# A minibinder for an Aeromicrobium AMP-dependent synthetase/ligase domain-containing protein

The target was an AMP-dependent synthetase/ligase domain-containing protein from Aeromicrobium.

Target sequence: MSSLAFEALDRHVIGGRADDLAVAGAARPVTYARLLELSAALGGGLRLLGVEPGTSVDLRVEPGLDQVVAVLAVVRLHLEVAEGGDPRLGGADPLRVHLGTDEYEWDTVLKAGAGNPAGAAERDPEGYSDRMRARFGHLLDPLLGGGTVTL

Starting binder: MSLLDYLRRVIRFDPRRMWDYDDPEEADEEIERVFRRLVEAFREENGSFDLDDFFDFFGEKEVRDFFRYHLFPLNAVIRRRRRRLRRLLR

Here is the predicted structure of the unmutated complex.
């Protein structure tokens, strides 16, 4: 039994779908390879900031590509999602990571994480996949099938 | 049987291991070992090794995407080490 992160992304890249469309309906379509790169970079950046598995994240990212990337990074790191969590992912012009009283621009976190990308875990904690699919199935279920998230 | 299934069940290799390396030389050595084992297993099953038959059997995209999957974390480690070295050499 592989992790949700692996089954939604890594499996499809390894399986010859790297250039298949993972996210559409935005100004620029994103392949599975690109989605993996972005999600691993965001996960890596959060990890560099000290965000550990089990941490509750306040996820305030608007629907769109950034939200898909955020959800996949959360799942990749085995983070929880809860109102009032720390860090908080959100804001505008630009999008930011808020950690305590500090804040970091989204692109800065991605750039740092691109040099330290997060891998997919071997397995999920018990019940984790069900919780995340219950909340984010509209994003995760198409990806689990190797399909395309239409925004 | 997909390349991923073959790697996991016959070769007993988990591609996620490549994301755990911090040393590019170790990562390169592991990929080389995996490739040699794939060639040997293919040769045992088919009597000989021919690269075109290998790509036909597993799928060219699958083989290329397997290596692309490993290049992403490897390139990050290489870039990180190059930046560190340049700072030390200034």
């Amino acid at each position: 039994m592989s992790s949700l992160a692996f089954e939604a992304l890594d499996r499809h890249v390894i399986g010859g779908r790297a250039d298949d469309l993972a996210v559409a309906g935005a100004a620029r379509p994103v392949t599975y390879a690109r989605l993996l790169e972005l999600s691993a970079a965001l996960g890596g950046g959060l990890r560099l900031l000290g965000v550990e598995p089990g941490t509750s994240v306040d996820l305030r990212v608007e629907p769109g590509l950034d939200q898909v990337v955020a959800v996949l990074a959360v799942v990749r790191l085995h983070l929880e999602v809860a109102e009032g969590g720390d860090p908080r992912l959100g804001g505008a012009d630009p999008l930011r990571v808020h950690l305590g009283t500090d804040e970091y621009e989204w692109d800065t976190v991605l750039k740092a994480g691109a040099g330290n990308p997060a891998g997919a875990a071997e397995r999920d904690p018990e019940g984790y996949s069900d919780r995340m699919r219950a909340r984010f199935g509209h994003l995760l279920d198409p990806l689990l099938g190797g399909g395309t998230v239409t925004l | 049987m997909s390349l991923l299934d073959y790697l996991r069940r016959v070769i007993r290799f988990d591609p996620r291991r490549m994301w755990d390396y911090d040393d590019p030389e170790e990562a390169d050595e592991e990929i080389e070992r995996v490739f040699r084992r794939l060639v040997e297993a293919f040769r045992e099953e088919n009597g000989s090794f021919d690269l075109d038959d290998f790509f036909d059997f597993f799928g060219e995209k699958e083989v290329r995407d397997f290596f692309r999957y490993h290049l992403f974390p490897l390139n990050a480690v290489i870039r990180r080490r190059r930046r560190r070295l340049r700072r030390l050499l200034r």

All structures and shifts in binding described here were predicted by computer, not measured.

## The binder's second and fifth helices and their surroundings

Trial 1 made the changes W19->A/R68->Q. The binder's W19, in helix 2, lay against target L36, A40 and the loop P117–G119, while its R68, in helix 5, formed a salt bridge with target D19. The predicted effect was much weaker binding than for the starting design, which remained the baseline. The variant could not be placed reliably on the target. Losing either the broad nonpolar ring or the charge pair could have been responsible.

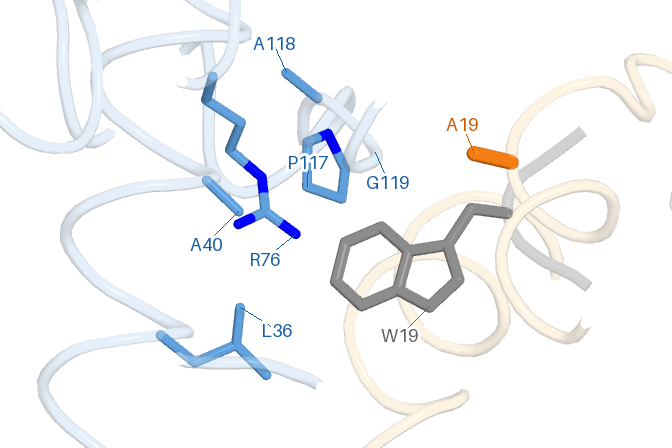
Binder W19->A, with the old side chain gray, the new one orange and target residues, including L36, A40 and P117–G119, blue. In every panel, a dashed line is a polar contact in that particular model; the discussion ignores those that don't recur across predictions.

Trial 2 tried E62->A/A76->V in helix 5, where E62 touched target G15 and A76 touched target G115 and P117. The computed affinity trailed the baseline's, and the binding position became uncertain. A branched valine may have crowded the target loop, though its effect could not be separated from the loss of glutamate.

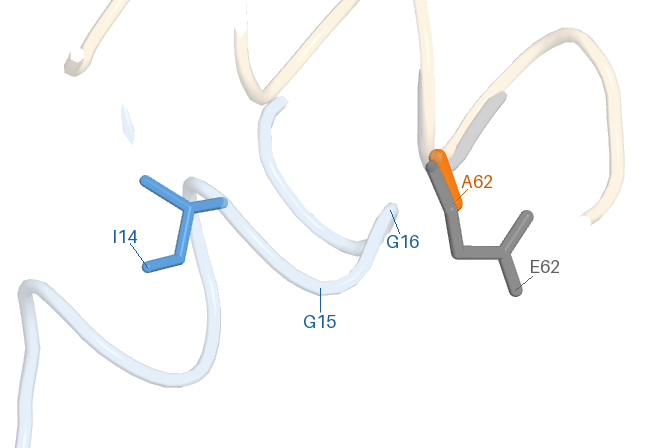
Binder E62->A beside target I14, G15 and G16.

Trial 3, F54->L, altered a helix 4 residue with no consistent target contact. Modelled binding came out far weaker than for the baseline, with no dependable pose. The contacts did not explain this; the ring may have supported the binder's own fold.

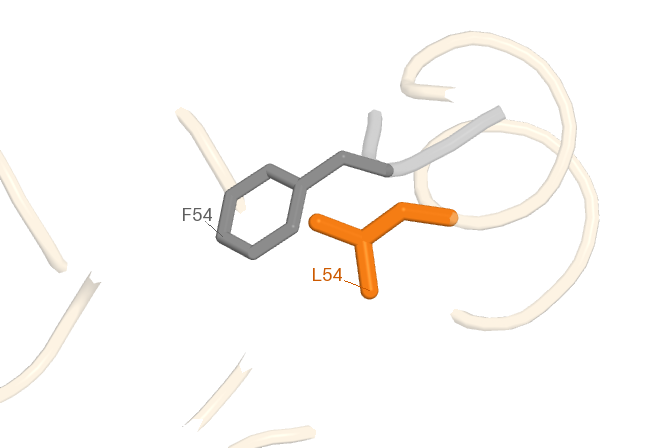
Binder F54->L, with no target residue near enough to draw.

Trial 4 introduced E62->R/A76->F, at the positions touching target G15 and target G115 and P117, respectively. Computationally, this binder bound much less favorably than the baseline, and its placement was unclear. Both larger replacements for A76 had now accompanied a loss, consistent with limited room there, but reversing the charge at binder position 62 could also have mattered.

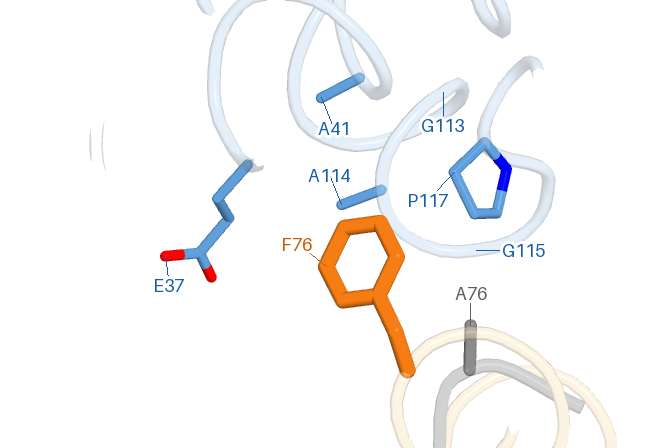
Binder A76->F among target E37, A41, G115 and P117.

Trial 5 brought P15->R to helix 2, where the proline rested on target I14. The change sharply worsened predicted binding and left no reliable complex. A compact, rigid ring probably suited the nonpolar isoleucine better than a long, charged chain did.

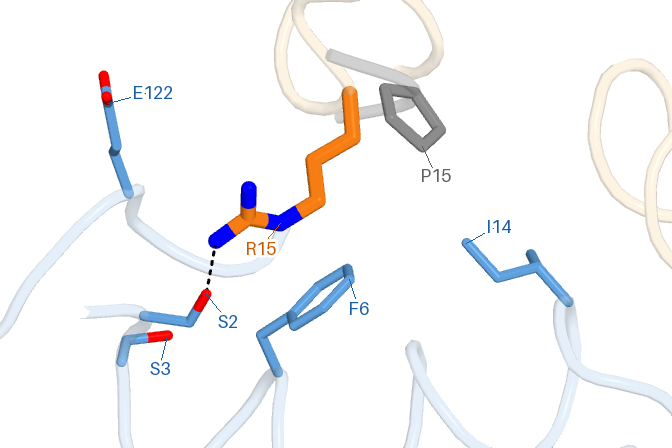
Binder P15->R near target F6, I14 and E122.

## Beside the target's V13–D19 stretch and P117 loop

Trial 6 made D65->G in helix 5. The aspartate had touched target G16 and A18 and hydrogen-bonded to the A18 backbone. The expected effect was stronger binding, and the variant became the baseline. The glycine only grazed target V13 and I14. Removing a carboxylate may have avoided the cost of partly burying a charge, which a hydrogen bond does not always repay.

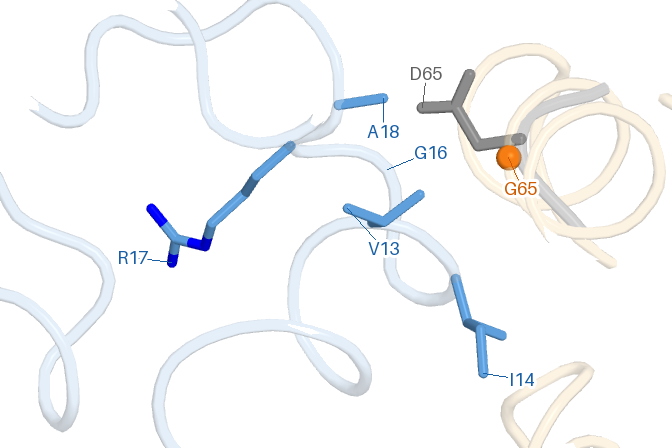
Binder D65->G beside target V13, I14, G16 and A18.

Trial 7 combined F66->A/V77->Q in helix 5, where F66 brushed target I14 and V77 brushed target G115. The predicted affinity exceeded the baseline's, and both changes were carried forward. The new side chains also made only light contact, A66 with target V13 and I14, and Q77 with target G115. Elsewhere, binder R80 settled against target G115, while binder R79 lost a hydrogen bond to the backbone of target A114. The helix may have seated itself a little differently, but neither change could be credited alone.

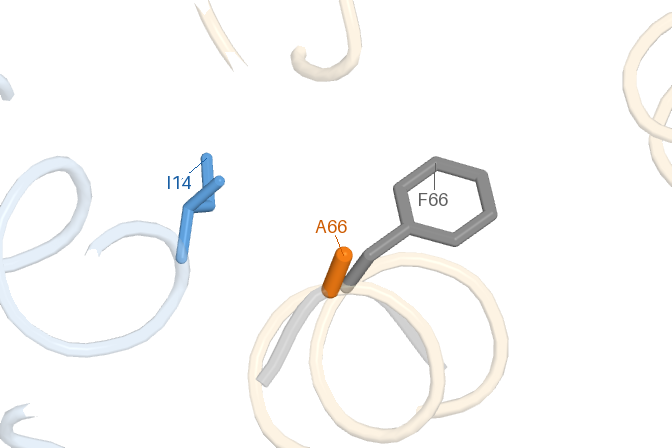
Binder F66->A next to target I14.

Trial 8 tested W19->F/F55->K. The binder's W19 still covered target L36, A40 and P117–G119, whereas F55, in helix 4, had no lasting target contact. With this pair, computed binding came out stronger, making it the new baseline. F19 kept the loop contacts, binder F72 took over target L36 and A40, and K55 stayed off the interface. The smaller ring may have let two phenylalanines share this nonpolar patch, although an indirect contribution from K55 remained possible.

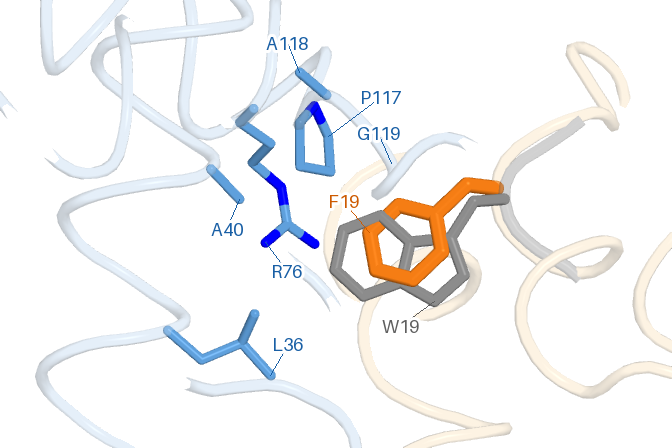
Binder W19->F against target L36, A40 and P117–G119.

Trial 9, R64->K, replaced a helix 5 arginine that only just reached target D19. In the prediction, this binder bound far less favorably than the baseline and had no settled pose. Since lysine kept the positive charge, arginine's reach or hydrogen-bonding geometry may have mattered, but so faint a contact hardly explained the size of the loss.

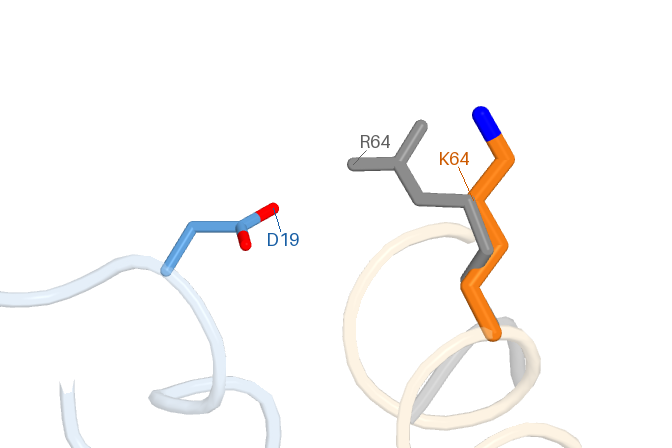
Binder R64->K near target D19.

## The edge near target A114

Trial 10 paired I11->V/R79->L. The binder's I11, in helix 1, made no regular target contact, and its R79, in helix 5, skimmed target A114. Together the changes worsened modelled binding relative to the baseline. Neither new residue engaged the target. The shorter valine might have loosened the binder's internal packing, or the lost arginine contact might have counted.

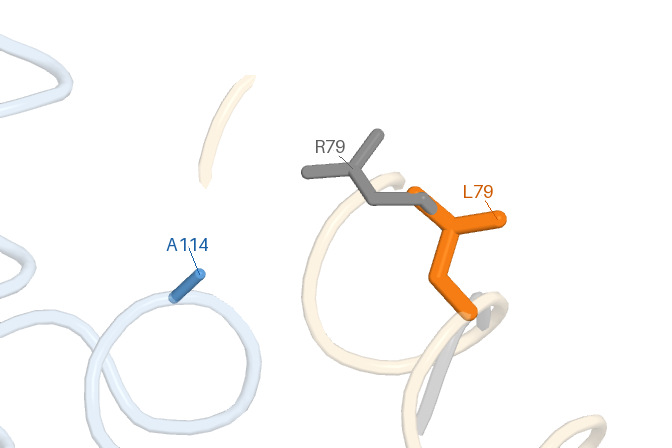
Binder R79->L beside target A114.

Trial 11 tried D28->R/R79->L, again replacing the arginine near target A114, along with a helix 3 aspartate that lay off the interface. Binding was predicted to be about as strong as before, and the baseline was kept. Neither new side chain held a target contact. This pointed to I11->V as the likelier cause of the previous loss, unless D28->R had masked a cost of R79->L.

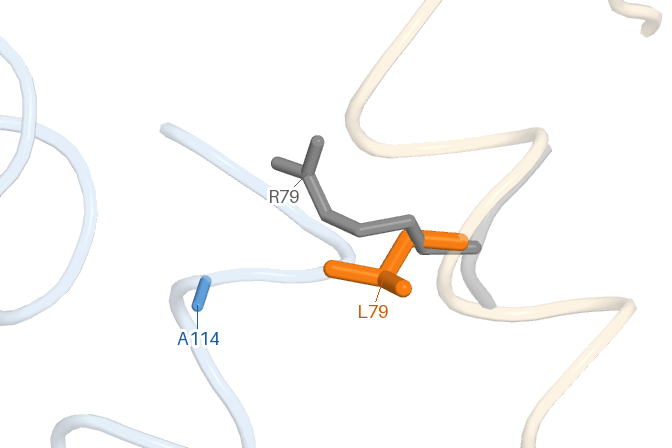
Binder R79->L in trial 11, with target A114.

## Aromatic contacts and the helices around them

Trial 12 made F19->M, replacing the binder's ring on target P117–G119. The expected affinity fell far below the baseline's. Methionine kept target P117 and G119 but lost A118. In addition, binder A76 left target P117, and binder R16 and R80 lost their hydrogen bonds to the backbones of target A121 and G115, respectively. A flat aromatic ring, whether tryptophan or phenylalanine, probably held the binder along this loop better than a flexible methionine or a small alanine could.

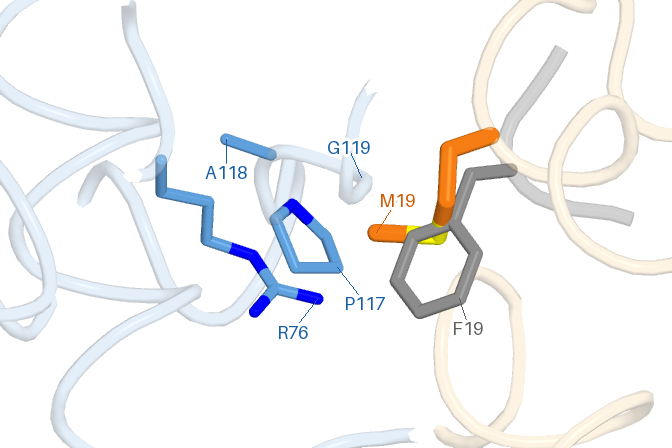
Binder F19->M near target R76 and P117–G119.

Trial 13 introduced Y69->H in helix 5. The tyrosine had hydrogen-bonded to target D10 and nestled against D10, V13, I14 and L36. With histidine, predicted binding came out much weaker than for the baseline, and no trustworthy pose emerged. The shorter, more polar ring likely could not both reach the aspartate and cover its nonpolar neighbors.

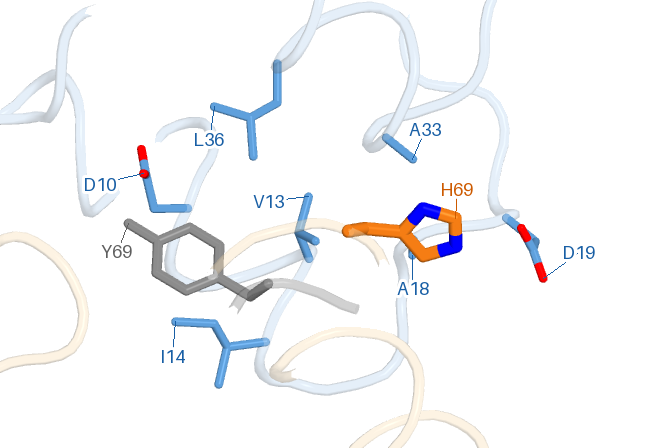
Binder Y69->H among target D10, V13, I14 and L36.

Trial 14 tested D53->A/L71->G, in helices 4 and 5, where neither residue consistently touched the target. Computationally, the variant compared very unfavorably with the baseline and could not be positioned with confidence. No direct contact accounted for this. Glycine may have destabilized helix 5, though D53->A could have contributed.

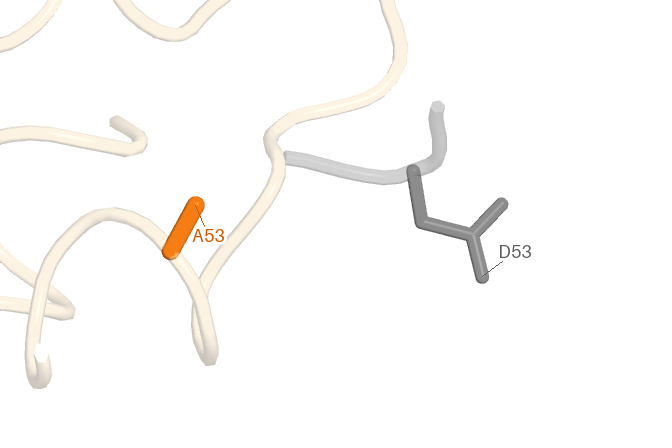
Binder D53->A, overlaid on the earlier design's pose, with no target residue near enough to draw.

Trial 15 combined L4->Y/E62->D. The binder's L4, in helix 1, sat against target F6 and I14, and its E62 against target G15. The pair greatly worsened computed binding relative to the baseline. Both new residues kept the same partners, so the contacts offered no explanation. Tyrosine's bulk or aspartate's weaker tendency to form helices might have been the cause.

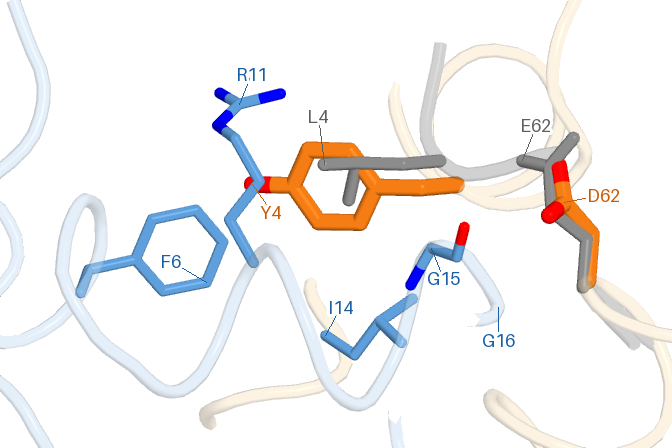
Binder L4->Y/E62->D near target F6, R11, I14 and G15.

Trial 16 made L51->E/R79->L. The binder's L51, in helix 4, had no persistent target contact, while R79 lightly touched target A114. The predicted effect was far weaker binding than for the baseline, with no clear placement. Because R79->L had been tolerated alongside D28->R, suspicion fell on L51->E, which may have put a charge into the binder's core.

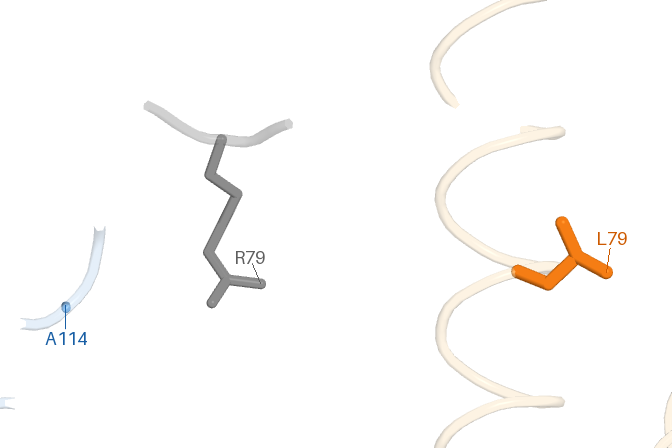
Binder R79->L near target A114, with the variant overlaid on the earlier design's pose.

## The whole interface

The best design came from trial 8 and carried W19->F/F55->K/D65->G/F66->A/V77->Q. It was predicted to bind far better than the starting design, with a confidently modelled interface.

Final binder: MSLLDYLRRVIRFDPRRMFDYDDPEEADEEIERVFRRLVEAFREENGSFDLDDFKDFFGEKEVRGAFRYHLFPLNAQIRRRRRRLRRLLR

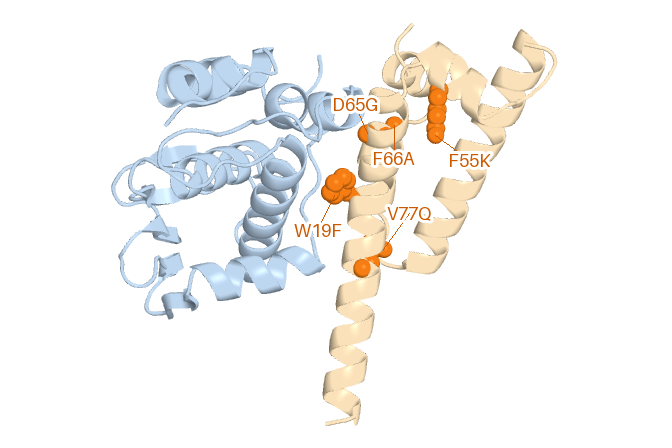
The final complex, with the target pale blue, the binder pale orange and side chains that differ from the start as orange spheres.

The predictions favored aromatic side chains on the target's nonpolar surfaces: phenylalanine at binder position 19 on target P117–G119, phenylalanine at 72 on target L36, E37, A40 and P117, and tyrosine at 69 covering target V13, I14 and L36 while hydrogen-bonding to D10. The binder's nonpolar L4 and P15 added contact with target I14.

Binder arginines supplied polar links around these. R16 hydrogen-bonded to the target backbone at A121 and E122, R80 to target G115 and N116, and R68 paired with target D19, though none was tested alone. The predictions also favored glycine over aspartate at binder position 65 and arginine over lysine at 64. Less certainly, because they came from paired changes, they favored alanine at 66 and 76 and glutamate at 62.

They disfavored methionine at binder position 19, histidine at 69 and arginine at 15. They also argued for keeping the binder's F54, and probably I11, L51 and L71, nonpolar residues that lay off the interface but may have held the binding helices in place.